The target is the terminase small subunit from Fastidiosibacteraceae, possibly just one domain of it.

Target sequence: MPTIIKGNIVTRQQAADTFGFDVITIDNWVRRGCPYVKKGGRGKAWSFNTADLFKWRLQEEAQRKANKYDDLQNGEELDLKIKIARLRLTDAQAENEEIKARLASSKAIDAEQLEHALAEVLGMMRNKLLGIPERVETTLVGETDKDVFKKILTAELKDAMYAACDGIDETLDKLTTGEQNND

Starting minibinder: MSRRERLAAEQDRIAEEIADAFEGPSEQVQRNFADAALHLAEELSLEPGPVPDLARDLAIRIAEKYEERRRR

Here is the predicted structure of the unmutated complex.
Amino acid sequence: MPTIIKGNIVTRQQAADTFGFDVITIDNWVRRGCPYVKKGGRGKAWSFNTADLFKWRLQEEAQRKANKYDDLQNGEELDLKIKIARLRLTDAQAENEEIKARLASSKAIDAEQLEHALAEVLGMMRNKLLGIPERVETTLVGETDKDVFKKILTAELKDAMYAACDGIDETLDKLTTGEQNND
Amino acid sequence: MSRRERLAAEQDRIAEEIADAFEGPSEQVQRNFADAALHLAEELSLEPGPVPDLARDLAIRIAEKYEERRRR
Repeated sequence: MPTIIKGNIVTRQQAADTFGFDVITIDNWVRRGCPYVKKGGRGKAWSFNTADLFKWRLQEEAQRKANKYDDLQNGEELDLKIKIARLRLTDAQAENEEIKARLASSKAIDAEQLEHALAEVLGMMRNKLLGIPERVETTLVGETDKDVFKKILTAELKDAMYAACDGIDETLDKLTTGEQNND
Repeated sequence: MSRRERLAAEQDRIAEEIADAFEGPSEQVQRNFADAALHLAEELSLEPGPVPDLARDLAIRIAEKYEERRRR
């Protein structure tokens, strides 16, 4: 047999007393969607059903716990993504070492010059990336949409990384054409 | 120390500098930045070569530093 809880119709102060809070807390519950029987104001008293308040509180607490569980799962997924990305990059780096060895054997590019060019690219990436945190703080103040955050941060990261890569393509082209004779 | 070791050490130092710069923003901003870095690393995996892989490595290190600091 299901148990039916009818509750009692109470004032705002009585609701606060019943649940062990002050009336400001009840006002906050209303702003968050807590059900009421009669809306108060202009000399009219608020009224609530204690059973509805109790059910709403249980649903809010269950949602809060579910959100906490989702955050823990998201953290474990990020760590796994990092490990997978690292493993894939390790394989790509082994292939790059083969490419470097072939270039050095053919004398098309001096291995030391290639390593120096990569260090310059890294310096350019550093300079562009260090500017992102201040731009994010000033540009995203007040922004609450997670998808908008990710789009803006992704665009900033892409701009920094590709700008550095584009700048070095010209240098690598010069190295492969052998233009360093007079310096 | 080899040139490869120096380059890897510099990447790690740069990732630490970026993580230090991000200590001001909220936890959610820091998490979103780490997610964006990993997304970029996946996009760069479509471009073969040592320069895209250098950028992938730095992006992954940025996400790694966020995880390390979050767990403290």

All structures and binding outcomes here come from computed models of the complex, not from measurements.

## Candidate 1: D35→E

Binder D35, in helix 2, rests against target K150. Is D35→E predicted to bind worse than the starting design?

Result: No, better, and it becomes the current lead. E35 reaches target L78, while binder L38 lets go of that leucine. The extra methylene may help by extending the side chain's reach without changing its charge.

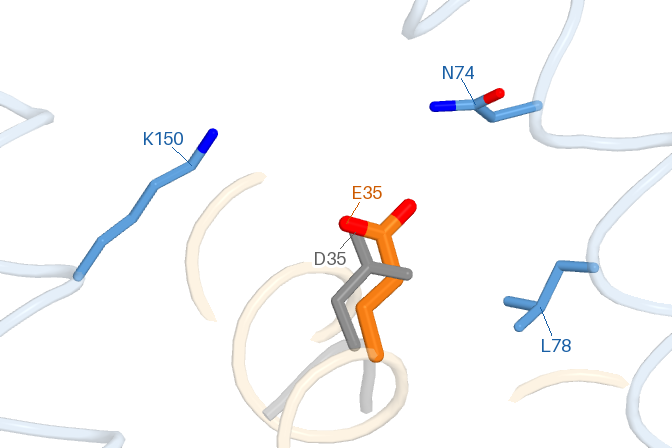
D35→E near target N74, L78 and K150, with the old side chain gray, the new one orange and target residues blue. These views use one predicted model apiece and draw its polar contacts as dashes; the description keeps to bonds found in a majority of the models.

## Candidate 2: R56→V

In helix 3, binder R56 leans on target L89. Which is expected to bind more tightly, R56→V or the current lead?

Result: Neither; they look equivalent, so the lead stays. Valine still meets L89, suggesting that a little hydrocarbon is enough here and the positive charge adds little.

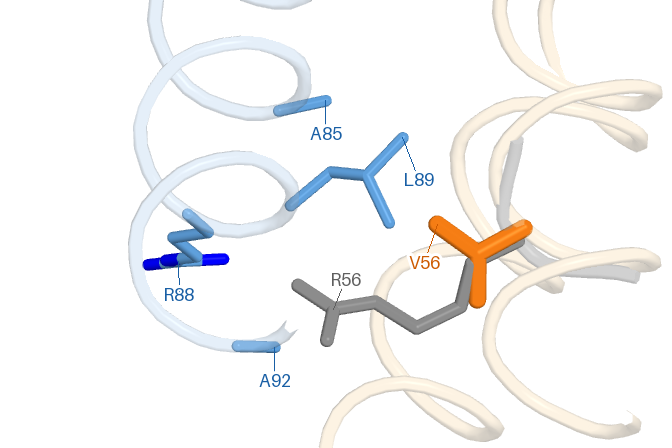
R56→V with target A85, R88, L89 and A92.

## Candidate 3: I60→T

Binder I60, in helix 3, nestles against target A85, R86 and L89. True or false: I60→T and the current lead are predicted to bind about equally?

Result: False; the variant is modelled as binding worse and is set aside. T60 touches only R86. Threonine is smaller and more polar than isoleucine, so it probably leaves the nonpolar surface of A85 and L89 poorly covered.

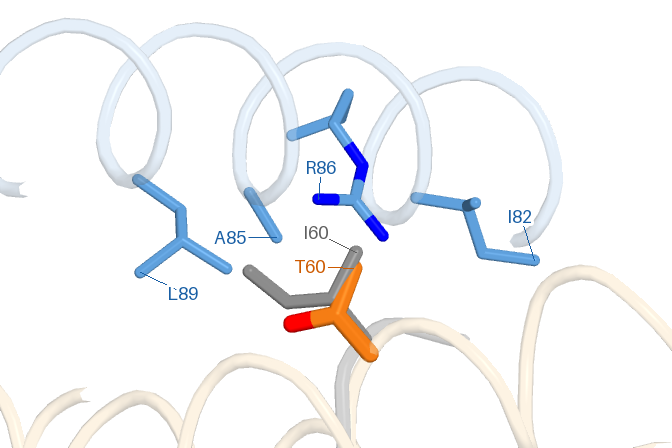
I60→T with target I82, A85, R86 and L89.

## Candidate 4: L38→Y

Binder L38, in helix 2, sits against target K81 and I82. Would predicted binding suffer with L38→Y?

Result: Yes, badly, and the edit is dropped. The model cannot place this binder reliably, so there are no trustworthy contacts to read. One possibility is that a large, rigid ring with a hydroxyl fits poorly in a space that suits leucine.

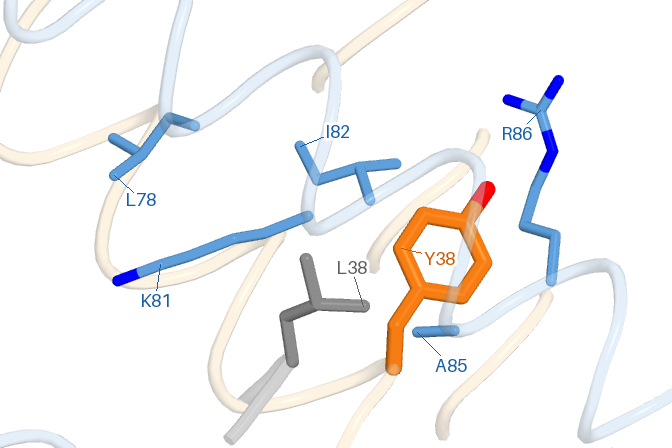
L38→Y with target L78, K81, I82, A85 and R86.

## Candidate 5: A21→I

In helix 1, binder A21 lies against target P133. Is A21→I predicted to enhance affinity, reduce it or be neutral?

Result: Reduce it, so the lead keeps alanine. I21 touches target L130 as well as P133, but binder F33 loses target I132. The branched side chain may prop apart surfaces that alanine allows to close.

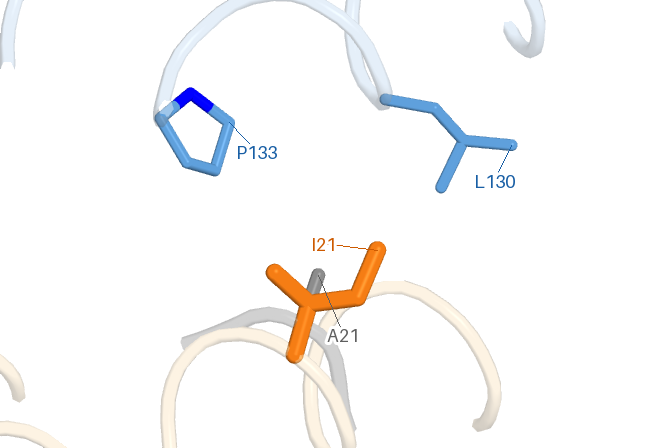
A21→I with target L130 and P133.

## Candidate 6: L38→F

Back in helix 2, binder L38 contacts target K81 and I82. Relative to the current lead, would L38→F be expected to raise or lower binding?

Result: Lower it, most likely, and leucine stays. F38 adds target L78 and A85 to its neighbors. Amid other shifts, though, binder Y66 loses L78 and binder F33 loses target I132. Both aromatic replacements fare worse, tyrosine more so, which suggests that a ring here disturbs the surrounding fit.

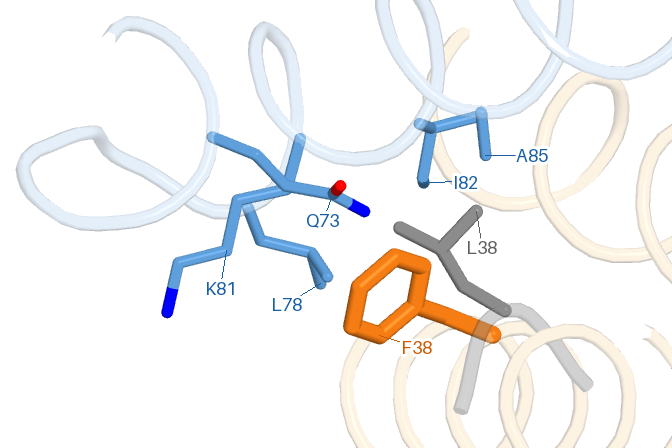
L38→F with target Q73, L78, K81, I82 and A85.

## Candidate 7: L54→M

Binder L54, in helix 3, meets target L118 and L122. Is L54→M predicted to be a worse binder than the current lead?

Result: No, they are comparable, and the lead is unchanged. M54 keeps both leucines and also reaches target V121. This hydrophobic patch seems to accept either side chain, with no clear reward for methionine's added reach.

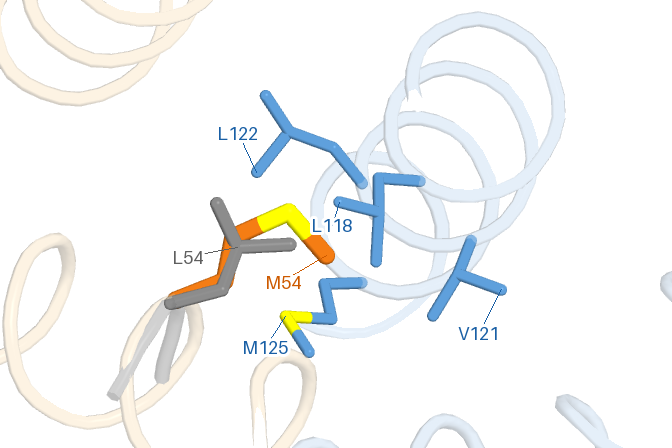
L54→M with target L118, V121, L122 and M125.

## Candidate 8: E17→D

In helix 1, binder E17 forms a salt bridge with target R126 and touches target L130. Between E17→D and the current lead, which is modelled as the tighter binder?

Result: The current lead, which stays. D17 keeps the salt bridge but no longer reaches L130. Along the same helix, binder L7 loses target A119 and binder A21 loses target P133. The shorter acid may have to shift the helix to hold on to R126.

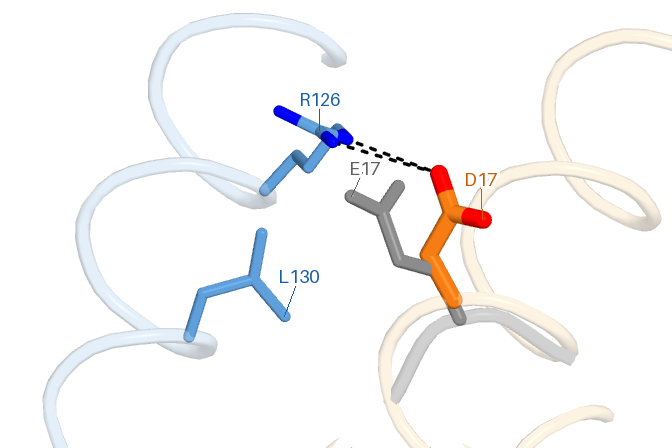
E17→D with target R126 and L130.

## Candidate 9: E64→M

Binder E64, in helix 3, lies against target I82 and forms a salt bridge with target R86. The claim is that E64→M leaves predicted binding about the same. True or false?

Result: False; predicted binding is worse, and the edit is not kept. M64 touches I82 and R86 but has no charge to pair with the arginine. Binder D57 also loses its salt bridge to R86, and binder R70 gains one to target D79. Leaving R86 without these acidic partners is a likely cost.

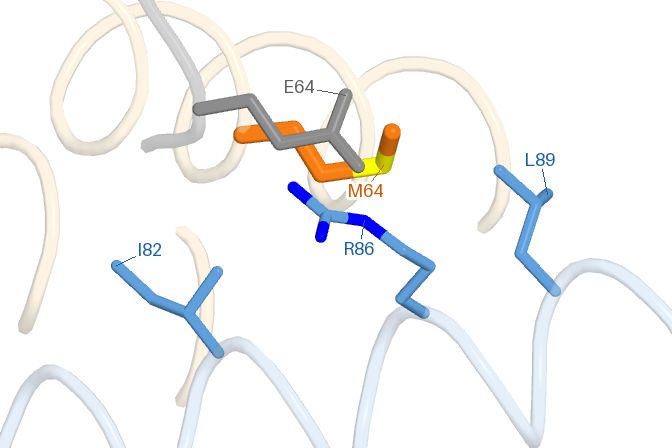
E64→M with target I82, R86 and L89.

## Candidate 10: D57→K

Binder D57, also in helix 3, pairs with the charge of target R86 and rests on target L89. If D57→K were made, would binding be expected to suffer?

Result: No, it should hold steady, and the lead stays as it is. K57 gives up the salt bridge but keeps L89, while binder P50 picks up target L103. Even a charge reversal is tolerated, perhaps because binder E64 remains available to R86.

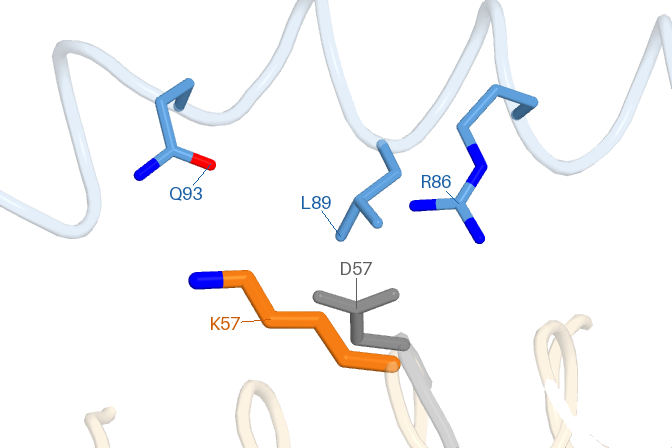
D57→K with target R86, L89 and Q93.

## Candidate 11: E17→I

Binder E17, in helix 1, bridges to target R126 while brushing target L130. Should E17→I be classed as affinity-enhancing, affinity-reducing or neutral in the prediction?

Result: Strongly affinity-reducing, so glutamate remains. I17 keeps L130 but loses the salt bridge, and binder F33 slips off target I132. Aspartate preserved only the charge pairing and isoleucine preserves only the nonpolar contact. The position appears to need both, with charge mattering more.

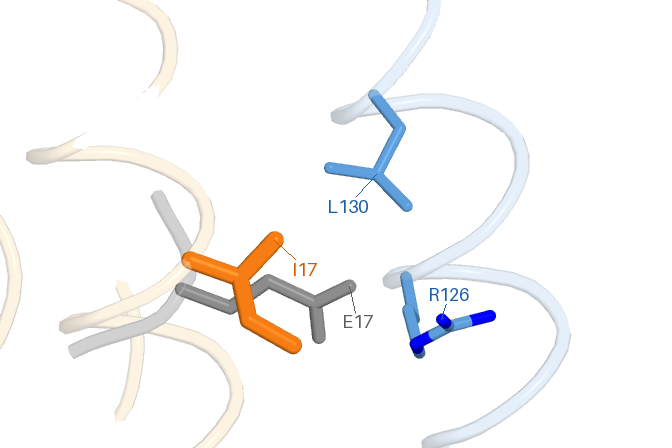
E17→I with target R126 and L130.

## Candidate 12: R3→K

Near the start of helix 1, binder R3 lies alongside target E112 and E115. Would R3→K be expected to raise or lower binding relative to the current lead?

Result: Neither; binding is likely unchanged, and the edit is not adopted. K3 keeps both neighbors and forms a salt bridge with E112. Either positive side chain seems to suit this acidic patch.

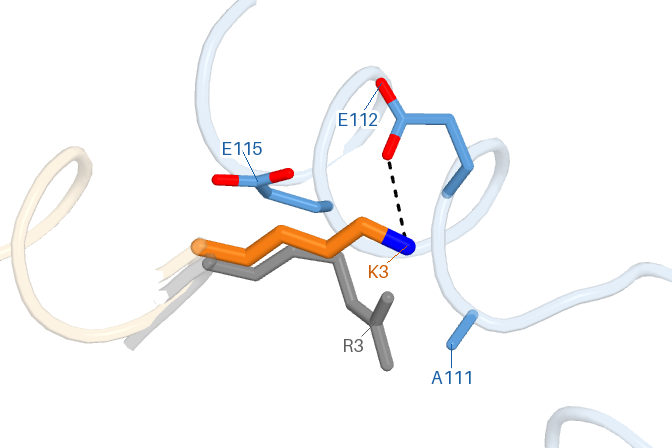
R3→K with target A111, E112 and E115.

## Candidate 13: R61→D

Binder R61, in helix 3, sits close to another positive charge, target R86. Is R61→D predicted to bind worse than the current lead?

Result: Yes, worse, so arginine stays. D61 forms a salt bridge with R86, and binder D57 gains a hydrogen bond to target Q93, so the contacts do not explain the decline. Aspartate is a poor helix former and would crowd negative charge between binder D57 and E64, but that explanation is tentative.

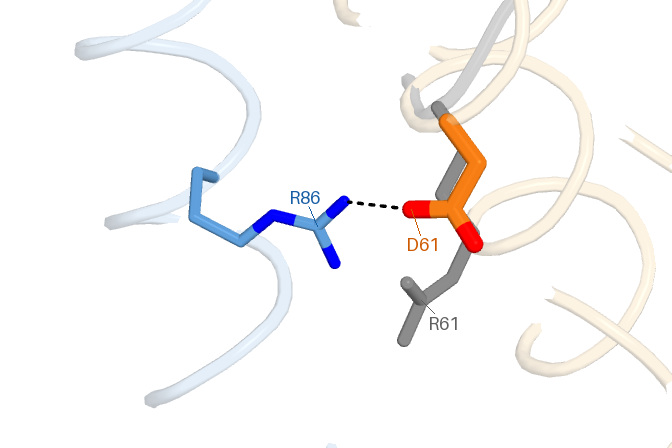
R61→D with target R86.

## Candidate 14: R4→Y

In the current lead, binder R4 of helix 1 only grazes target E97. Which should bind more tightly in the model, R4→Y or the lead?

Result: Neither; they come out alike, and the lead stands. Y4 lies against E97 and forms a hydrogen bond with it. Near the end of the helix, such a bond may gain little over bonding to water.

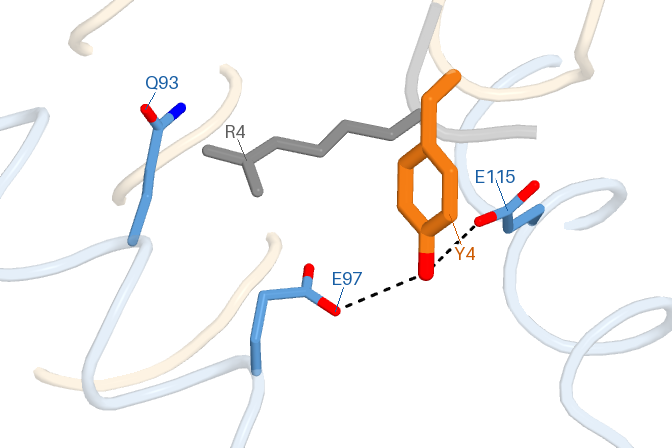
R4→Y with target Q93, E97 and E115.

## Candidate 15: I60→K

Binder I60, in helix 3, covers target A85, R86 and L89. Is it true that I60→K and the current lead have about equal predicted binding?

Result: False; the variant is predicted to bind far worse and is discarded. K60 finds no consistent partner on the target. Binder L38 also loses target K81 and I82, and binder D57 loses its salt bridge to R86. As with threonine, the site seems to miss its hydrophobic side chain, and a positive charge beside R86 probably compounds the loss.

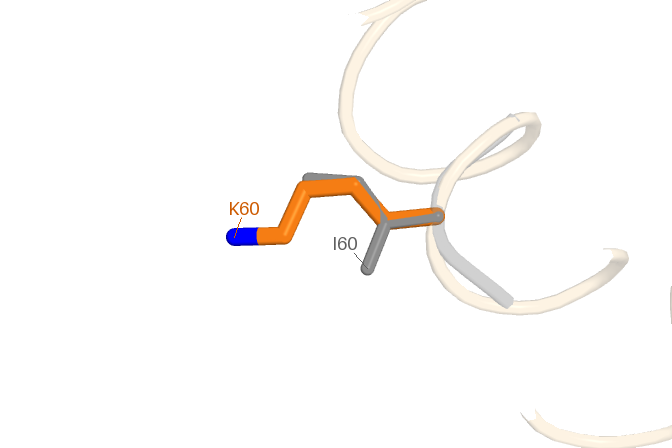
I60→K, with the previous binder overlaid on the new model.

## Candidate 16: D53→V

Early in helix 3, binder D53 touches target L89. Would D53→V be expected to hurt binding?

Result: No, predicted binding improves, and this becomes the current lead. V53 settles against target N96. Binder P50 gains target L103 and binder D57 gains a hydrogen bond to target Q93, although binder R4 now sits near the like charge of target K100. The new P50 and D57 contacts have also appeared without any improvement, so a likelier reason is that valine is easier to bury than a charged aspartate.

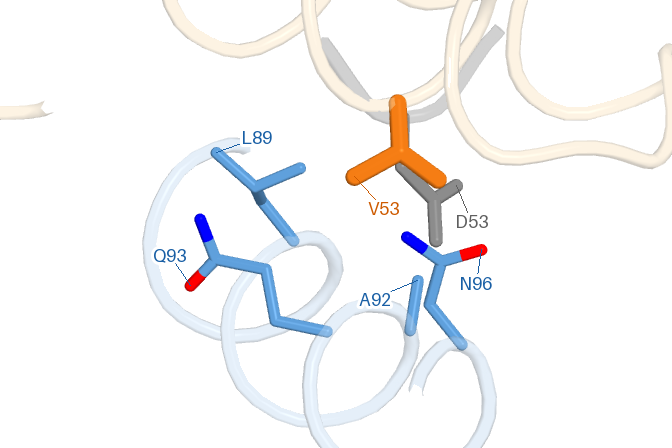
D53→V with target L89, A92, Q93 and N96.

## Candidate 17: R56→P

Binder R56, in helix 3, rests on target L89. In the prediction, is R56→P affinity-enhancing, affinity-reducing or neutral?

Result: Sharply affinity-reducing, and the lead keeps arginine. P56 makes only glancing contact with L89. Elsewhere, binder P50 loses target K100, binder P25 loses target E137 and binder L7 loses target A119. Since valine was tolerated here, the backbone is the likely problem: proline lacks the amide hydrogen that a helix relies on and may kink it.

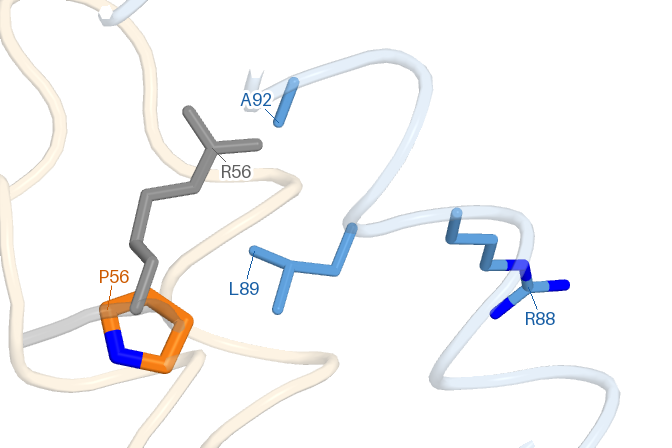
R56→P with target R88, L89 and A92.

## What this target wants

The best design overall is candidate 16, which carries D35→E and D53→V and is predicted to bind far better than the starting design, with a confidently modelled interface.

Final sequence: MSRRERLAAEQDRIAEEIADAFEGPSEQVQRNFAEAALHLAEELSLEPGPVPVLARDLAIRIAEKYEERRRR

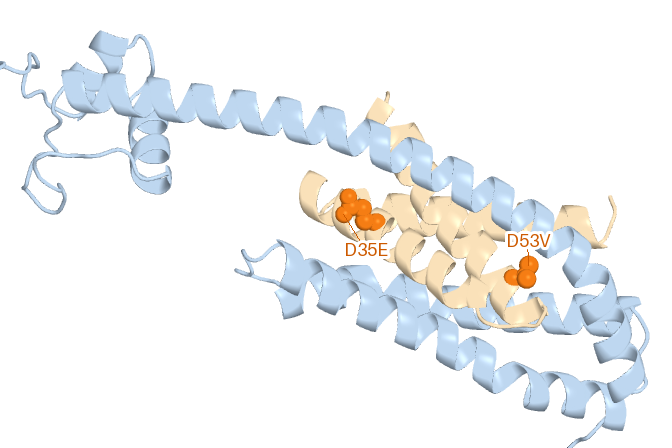
The final complex, with the target pale blue, the binder pale orange and the side chains that differ from the start as orange spheres.

The predictions favor a broad hydrophobic face with side chains of well-matched size. Binder I60 covers target A85, R86 and L89, binder L38 meets target I82, and small binder A21 fits against target P133. Binder position 54 takes leucine or methionine against target L118 and L122, and position 53 prefers valine to aspartate beside target N96. Binder I14, F22, F33, L40 and L58 extend this face, though they were not edited.

Among the charges, the models favor glutamate at binder positions 17 and 64, paired with target R126 and R86. They also favor it at 35, which forms a salt bridge with target K150 in the final complex. Binder positions 3, 4, 56 and 57 each tolerate a substitution.

The predictions argue against polar or charged residues at binder position 60, aromatic rings at 38, added bulk at 21, shortening the acid at 17, removing the charge at 17 or 64, and proline at 56. They also disfavor aspartate at 61, a reminder that a new salt bridge does not guarantee better predicted binding.